The site on this target, a DUF952 domain-containing protein from Pseudomonadota, mixes acidic and basic side chains with small hydrophobic patches and exposed backbone. An antibody has to accommodate both kinds of charge in a small space and compensate the polar groups it shields from water. The structures and outcomes described here are all computational predictions, with nothing measured.

Target sequence: MTDETAYKILTAPQFAALQAGRFEGAPVDVADGYIHLSTAAQLDETLAKHFAGQDGLVIAAVPLAPLGEALRWEVSRGGALFPHFYGRLEMRHVSASTALSRDAQGRALLP

Starting antibody Fv: VH: QVQLVQSGAEVKKPGSSVKVSCKASGGTSILRYIHWVRQAPGQGLEWMGEIDAFDGDTDYNQRFKGRVTITADESTSTAYMELSSLRSEDTAVYYCARPHPYIRGQIIAIWGQGTLVTVSS VL: DIVMTQTPLSLSVTPGQPASISCRSSQSFPDEISGKVLHWYLQKPGQSPQLLIYEASNRYSGVPDRFSGSGSGTDFTLKISRVEAEDVGVYYCMQWYDYTVTFGQGTKLEIK

A model of the two together, with the target as the first chain:
Amino acid sequence: MTDETAYKILTAPQFAALQAGRFEGAPVDVADGYIHLSTAAQLDETLAKHFAGQDGLVIAAVPLAPLGEALRWEVSRGGALFPHFYGRLEMRHVSASTALSRDAQGRALLP
Amino acid sequence: QVQLVQSGAEVKKPGSSVKVSCKASGGTSILRYIHWVRQAPGQGLEWMGEIDAFDGDTDYNQRFKGRVTITADESTSTAYMELSSLRSEDTAVYYCARPHPYIRGQIIAIWGQGTLVTVSS
Amino acid sequence: DIVMTQTPLSLSVTPGQPASISCRSSQSFPDEISGKVLHWYLQKPGQSPQLLIYEASNRYSGVPDRFSGSGSGTDFTLKISRVEAEDVGVYYCMQWYDYTVTFGQGTKLEIK
Repeated sequence: MTDETAYKILTAPQFAALQAGRFEGAPVDVADGYIHLSTAAQLDETLAKHFAGQDGLVIAAVPLAPLGEALRWEVSRGGALFPHFYGRLEMRHVSASTALSRDAQGRALLP
Repeated sequence: QVQLVQSGAEVKKPGSSVKVSCKASGGTSILRYIHWVRQAPGQGLEWMGEIDAFDGDTDYNQRFKGRVTITADESTSTAYMELSSLRSEDTAVYYCARPHPYIRGQIIAIWGQGTLVTVSS
Repeated sequence: DIVMTQTPLSLSVTPGQPASISCRSSQSFPDEISGKVLHWYLQKPGQSPQLLIYEASNRYSGVPDRFSGSGSGTDFTLKISRVEAEDVGVYYCMQWYDYTVTFGQGTKLEIK
């Protein structure tokens, strides 16, 4: 929790906007008022539930400690705690990124 | 400000169906979770289900399984609850409710005014 | 099924006196989760429910500071330090967890 890295799943246009300093959030982030992130353990479920069949996704690693008080762990409708960033996501928050790929078991490979 | 406005009262016969609408306005106008909660006369609040308008996913109280259908139309910012095979015990006020877009987390704070549905022969 | 049990189911309070309402969940959670899923609502006569306390202890905007919430695990409490006539109505605890919303039975508060 305190030393953890979480991940943002981005479409290619969203990642391009992030690189250009123009990313204001995915539609769900705007609707909810915070940037949705997933822990490493949550990533595959998030992909399966919300991104099934989508190509060209980018996984951005976001270390949590630098987010400070803007980071909140909040309960999703499914009962799990998710990290939410109450701020504007910028490239300075991203420690690494990679195009989505999967191992032999179908699990997303982290950047 | 952010509001939910529901359709008007209805009188229905046993065995029929009712469809109540819930229109969201104000705030970001982006429709996410819409919950449906009913209250029979003199009784407490009973959750019926919810929809996430982003993906159309629904979750229903098992007590209503097979009789309740919740839908949403993002183009009109409107959610609907349809209850079928009505019985006299379905007489209740039906509320829609949603999280406030500016409260942290998913905290239900915005409620519609309620829709009275009366089921009688 | 999760059951939220409120006690008492009815309260009659002299104005200016304190009131306390308990809510117990049949499901046990770690403290860091249990508070985050527990909320309190007031339904005044003839009105829709209104949010009072969210995540066990945070007052919603516009709620007077005589209202407070506390608790963790399975046991939660709503307190009114000095009851006023406008506090009349039915108080509900509510839990939203694991795709399911559950309300307590309600506690009717009256002035005597």

Numbering runs sequentially along each chain, and antibody residues are marked heavy or light. Each candidate is made from, and compared with, the template, meaning the best design so far.

## Candidate 1: heavy R104P

In the heavy R104P variant, predicted recognition of the target is intact. Heavy Arg104, in CDR-H3, rests against target Arg72 and Tyr86, bringing two positive charges together. Proline keeps the Arg72 contact and gives up Tyr86, so reduced repulsion may offset lost packing. The template is unchanged.

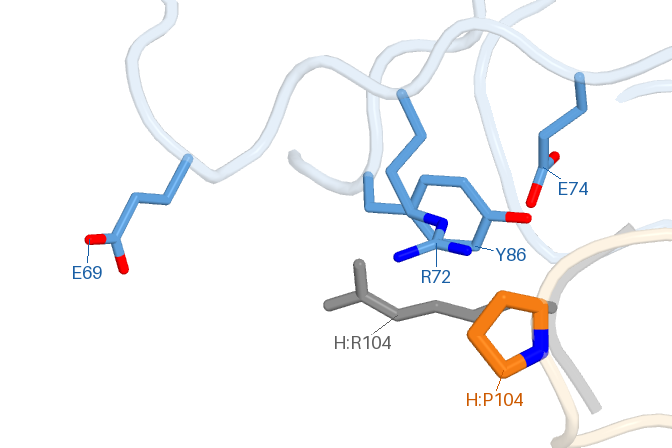
Heavy R104P near target Arg72, Glu74 and Tyr86, with the old side chain gray, the new one orange and target residues blue. The close-ups each come from a single predicted structure, whose polar contacts are dashed; the text counts only contacts that most of the models share.

## Candidate 2: heavy R32I

The computed effect of heavy R32I on binding is detrimental. Heavy Arg32, in CDR-H1, lies against target Ala31 and forms a salt bridge with Asp32 on the same helix. Isoleucine cannot pair with a carboxylate, a likely cause, although the variant cannot be placed reliably on the target. Arginine stays.

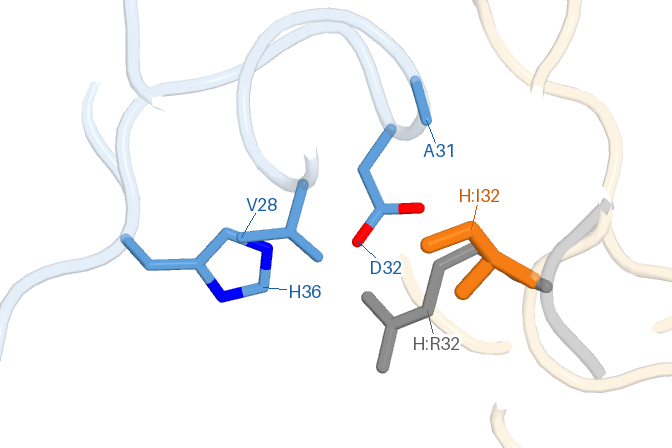
Heavy R32I beside target Val28, Ala31 and Asp32.

## Candidate 3: heavy D52A

Following heavy D52A, the antibody is predicted to bind more weakly. Heavy Asp52, in CDR-H2, only grazes target Arg77, and the variant's pose is uncertain, so contacts explain little. The aspartate, which is retained, may add negative charge around that arginine or support its own loop.

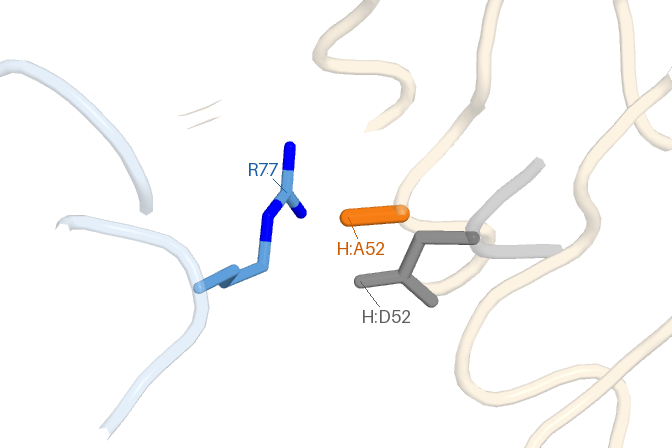
Heavy D52A beside target Arg77.

## Candidate 4: light I33V and Y99G

With light I33V and Y99G, modelled recognition is poorer. Light Ile33, in CDR-L1, contacts target Leu81. Light Tyr99, in CDR-L3, lies along target Arg77 and Gly78 and hydrogen-bonds to Lys49 and the Arg77 backbone. Both edits remove packing surface, but no dependable pose emerges and their effects cannot be separated. Neither is kept.

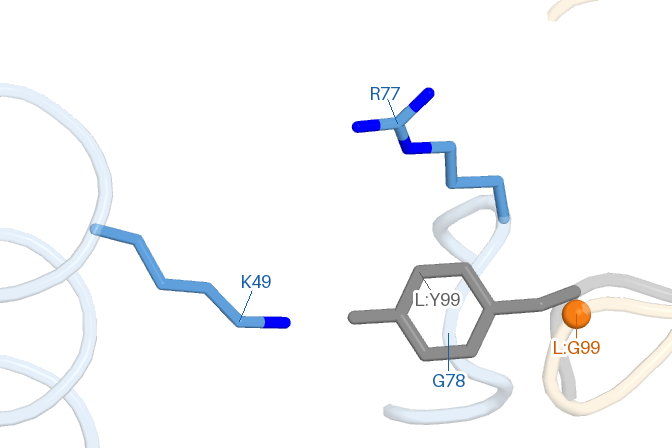
Light Y99G near target Lys49, Arg77 and Gly78, with the variant laid onto the template's pose.

## Candidate 5: heavy F54L

The predicted effect of heavy F54L on binding is unfavorable. Heavy Phe54, in CDR-H2, covers Pro27 and Val28 on the target helix. Leucine is also hydrophobic, so the broad, flat ring probably matters, though the variant's placement is unresolved. Phenylalanine stays.

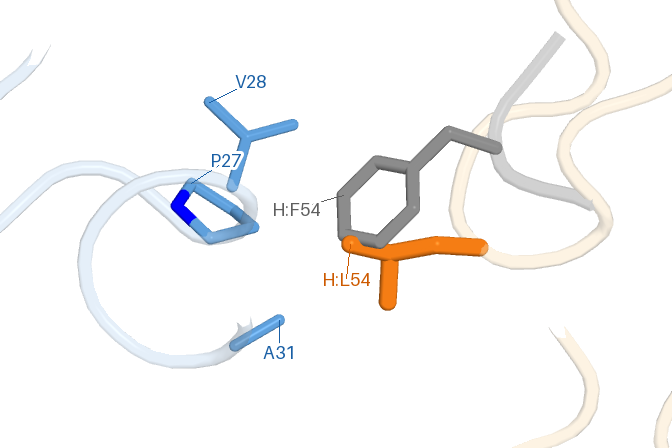
Heavy F54L beside target Pro27, Val28 and Ala31.

## Candidate 6: heavy R104P and light W96Q

Following heavy R104P and light W96Q, the antibody is expected to bind about as strongly as before. Heavy Pro104 touches target Arg72 and Glu74. Light Trp96, in CDR-L3, leans on target Arg77, whereas glutamine finds no consistent partner, and the salt bridge from heavy Asp57 to Arg77 also disappears. Since the proline is neutral alone, the tryptophan appears dispensable. Neither edit is adopted.

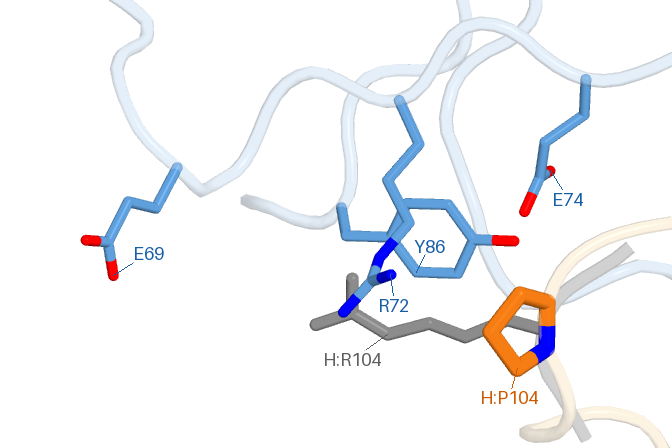
Heavy R104P near target Glu69, Arg72, Glu74 and Tyr86.

## Candidate 7: heavy Y102G and Q106I

In the variant with heavy Y102G and Q106I, predicted recognition is far better. Within CDR-H3, heavy Tyr102 has no stable target contact and heavy Gln106 only brushes target Asp32 and Tyr34. After the edits, the glycine makes a backbone-to-backbone hydrogen bond with Asp32, and the isoleucine settles against target Ser76 and Arg77. Heavy Arg104 loses its packing on target Arg72 and Tyr86.

The loop seems to fit more closely, though this candidate alone cannot divide the credit. Both edits enter the template.

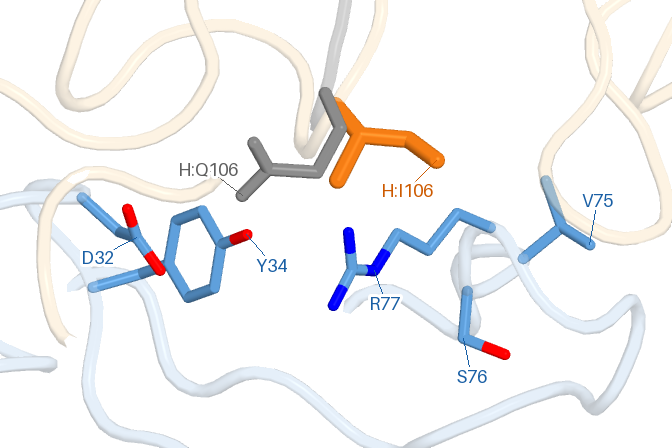
Heavy Q106I among target Asp32, Tyr34, Ser76 and Arg77.

## Candidate 8: heavy I106T

The modelled effect of heavy I106T on binding is detrimental. Threonine still reaches target Ser76 but no longer Arg77, and heavy Gly102 and Gly105 lose their backbone hydrogen bonds to the target. A new salt bridge from heavy Arg104 to target Glu74 does not compensate. The larger, nonpolar isoleucine may hold the loop in place, and it stays.

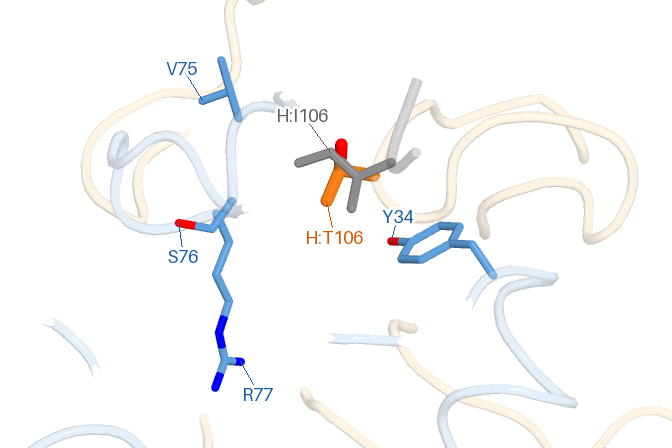
Heavy I106T beside target Val75, Ser76 and Arg77.

## Candidate 9: heavy I103Y

Following heavy I103Y, the antibody is predicted to bind more strongly. Either residue at this CDR-H3 position makes only marginal contact with target Tyr86, while neighboring heavy Arg104 regains its packing against target Arg72. Direct contacts do not explain the gain, which may come from loop shape. The edit joins the template.

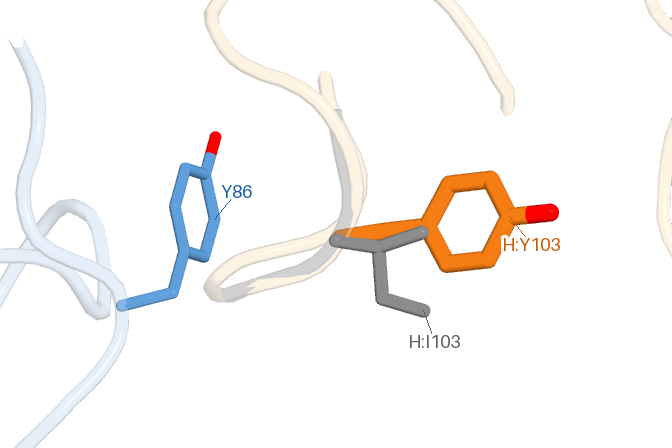
Heavy I103Y beside target Tyr86.

## Candidate 10: heavy Y33N

In the heavy Y33N variant, computed recognition is far poorer. Heavy Tyr33, in CDR-H1, lies against target Arg77, which the shorter asparagine scarcely reaches. Heavy Ile106 also slips off Arg77, contacting target Val75 instead, and heavy Gly105 loses its bond to target Tyr86. The ring plausibly forms one wall around the arginine, and it is retained.

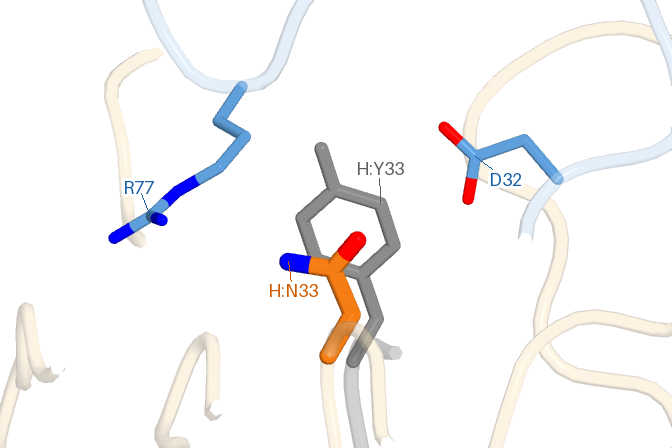
Heavy Y33N near target Asp32 and Arg77.

## Candidate 11: heavy G105I

The predicted effect of heavy G105I on binding is strongly detrimental. The backbone of heavy Gly105 hydrogen-bonds to target Glu74 and Tyr86. Isoleucine exchanges those bonds for glancing contact with target Asp32 and Tyr34, and heavy Gly102 loses its bond to Asp32. This stretch of CDR-H3 probably has no room for a bulky side chain, and glycine stays.

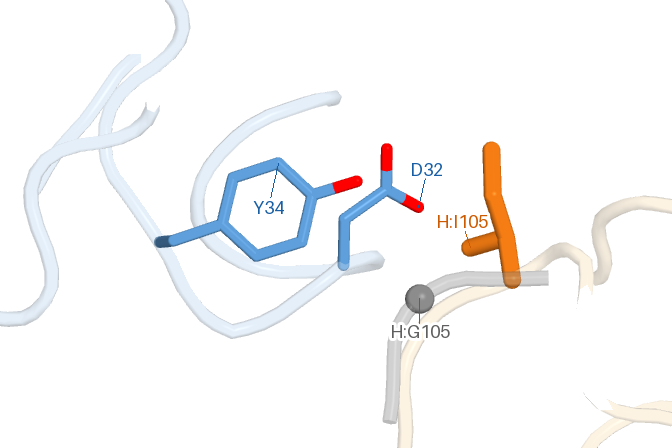
Heavy G105I near target Asp32 and Tyr34, with the template laid onto the variant's pose.

## Candidate 12: heavy G102Y

Following heavy G102Y, the antibody is expected to bind far more weakly. Restoring the starting tyrosine removes the backbone bond to target Asp32 and leaves only a faint touch on target Gly33. Because heavy Ile106 remains, this isolates a contribution from the glycine, whose small size or flexibility likely lets the backbones meet. The template keeps it.

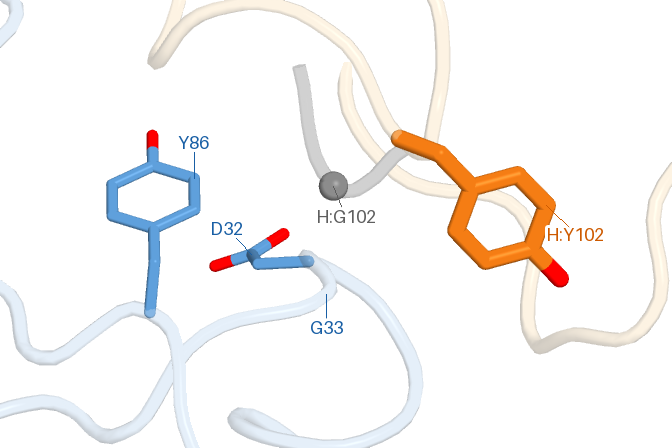
Heavy G102Y near target Asp32, Gly33 and Tyr86.

## Candidate 13: heavy P101Y and I106F

With heavy P101Y and I106F, predicted recognition is much poorer. Heavy Pro101 skims target Ala31 and Asp32, while heavy Ile106 fits against target Ser76 and Arg77. Two added aromatic rings may overcrowd CDR-H3, but there is no trustworthy pose to check, and neither edit can be blamed alone. Both are dropped.

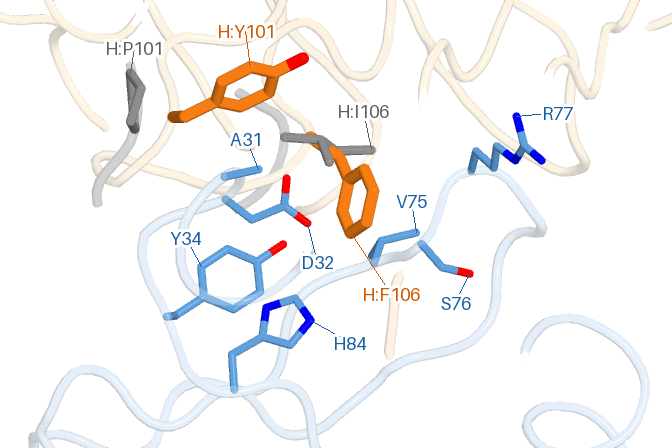
Heavy P101Y and I106F among target Ala31, Asp32, Ser76 and Arg77.

## Candidate 14: heavy Y103V and G105Y

The computed effect of heavy Y103V and G105Y on binding is severely detrimental. The valine loses even the slight contact with target Tyr86. Heavy Tyr105 presses against target Asp32 and Tyr34, and heavy Arg104 gains a salt bridge to target Glu74, yet the backbone bonds from heavy positions 102 and 105 vanish. The resemblance to heavy G105I points to the lost glycine, although the valine may contribute. Neither edit is kept.

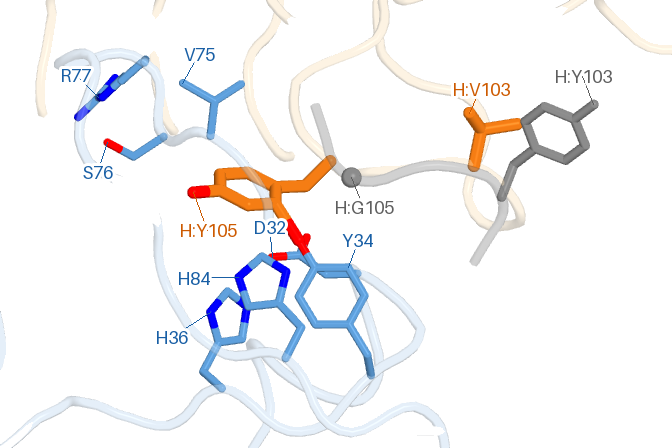
Heavy Y103V and G105Y with target Asp32, Tyr34 and Val75, the template being laid onto the variant's pose.

## Candidate 15: heavy P101K

Following heavy P101K, the antibody is predicted to bind about as strongly as before. Where proline hardly meets the target, lysine contacts target Ala31 and Gly33 and hydrogen-bonds to the Val30 backbone. The cost of ordering and partly desolvating a lysine may cancel these gains. Proline stays.

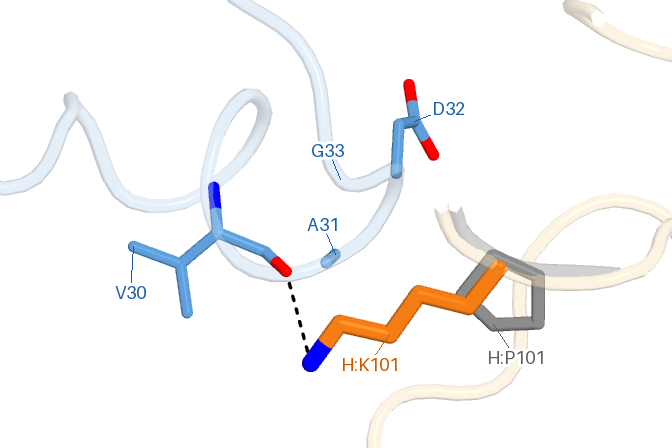
Heavy P101K beside target Val30, Ala31 and Gly33.

## Candidate 16: heavy R32N

In the heavy R32N variant, modelled recognition is far poorer. Asparagine still touches target Ala31 but replaces the salt bridge to target Asp32 with a hydrogen bond. A new bridge from heavy Asp52 to target Arg77 does not rescue it. Together with heavy R32I, this suggests that the position needs arginine's charge and reach. The edit is dropped.

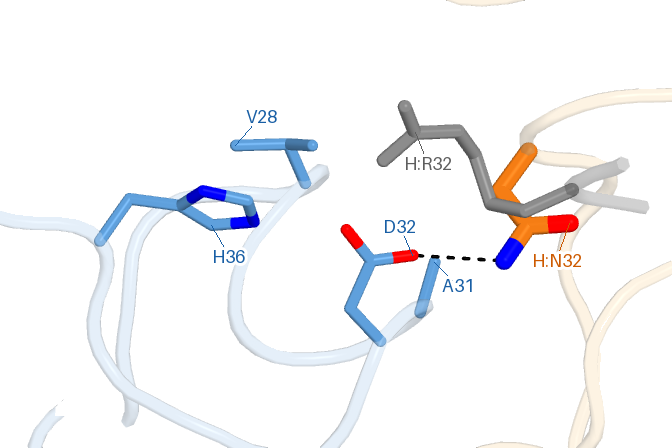
Heavy R32N beside target Val28, Ala31 and Asp32.

## Candidate 17: light W96F

The predicted effect of light W96F on binding is favorable. Phenylalanine keeps the contact with target Arg77, and heavy Glu50 now packs against that arginine as well as pairing with its charge. The gain comes despite light Lys36 approaching the positive target Arg72. As glutamine is tolerated here in candidate 6, tryptophan's packing may be offset by its bulk, while the smaller ring gives contact without crowding. The edit is carried forward.

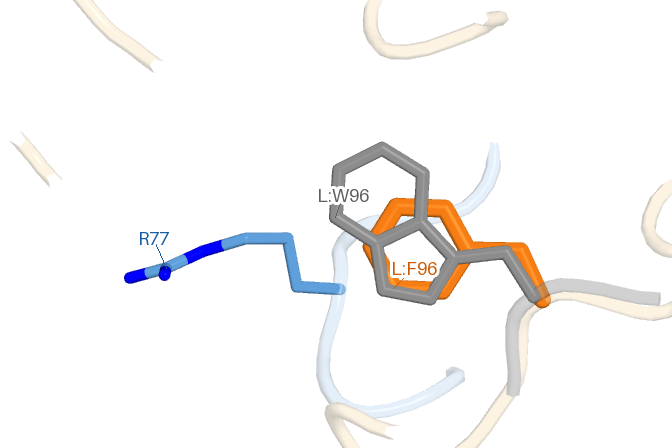
Light W96F beside target Arg77.

## What the predictions favor

Candidate 17 is the best design overall, with predicted binding far better than the start. It carries heavy Y102G, I103Y and Q106I, and light W96F, and its interface is modelled with confidence.

Final sequence: VH: QVQLVQSGAEVKKPGSSVKVSCKASGGTSILRYIHWVRQAPGQGLEWMGEIDAFDGDTDYNQRFKGRVTITADESTSTAYMELSSLRSEDTAVYYCARPHPGYRGIIIAIWGQGTLVTVSS VL: DIVMTQTPLSLSVTPGQPASISCRSSQSFPDEISGKVLHWYLQKPGQSPQLLIYEASNRYSGVPDRFSGSGSGTDFTLKISRVEAEDVGVYYCMQFYDYTVTFGQGTKLEIK

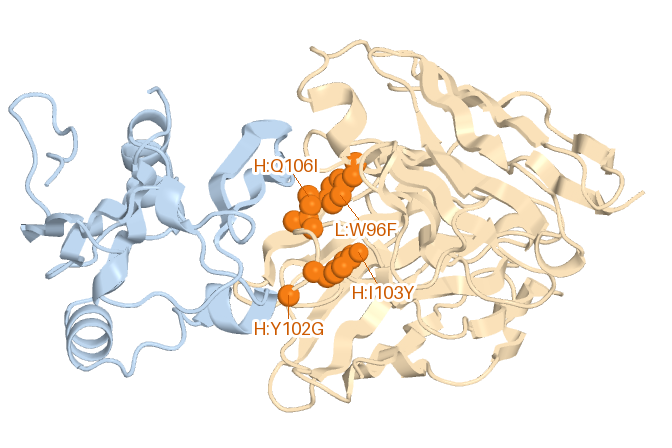
The whole final complex, with the target pale blue, the antibody pale orange and side chains that differ from the start as orange spheres.

The predictions favor enclosing target Arg77 with both charge and packing. Heavy Glu50 and Asp59 supply salt bridges, with heavy Asp52 preferred over alanine nearby. Heavy Tyr33, heavy Ile106 and light Phe96 supply aromatic or aliphatic surface, and light Asp98 and Tyr99 bond to the arginine's backbone.

On the target helix, they favor arginine at heavy 32 opposite Asp32 and an aromatic ring at heavy 54 over Pro27 and Val28. Light Ile33, Lys36 and Val37 cover target Val75 and Leu81, and light Glu55 pairs with target Arg72, though none is tested alone. In CDR-H3, glycines at heavy 102 and 105 allow backbone hydrogen bonds, and tyrosine is preferred at heavy 103. Heavy 101 tolerates lysine, and heavy 104 tolerates proline in the starting loop.

The changes to avoid, by these predictions, are removing the charge at heavy 32, replacing the rings at heavy 33 or 54, putting a small polar residue at heavy 106, and adding bulk at either glycine, even where that creates new side-chain contacts.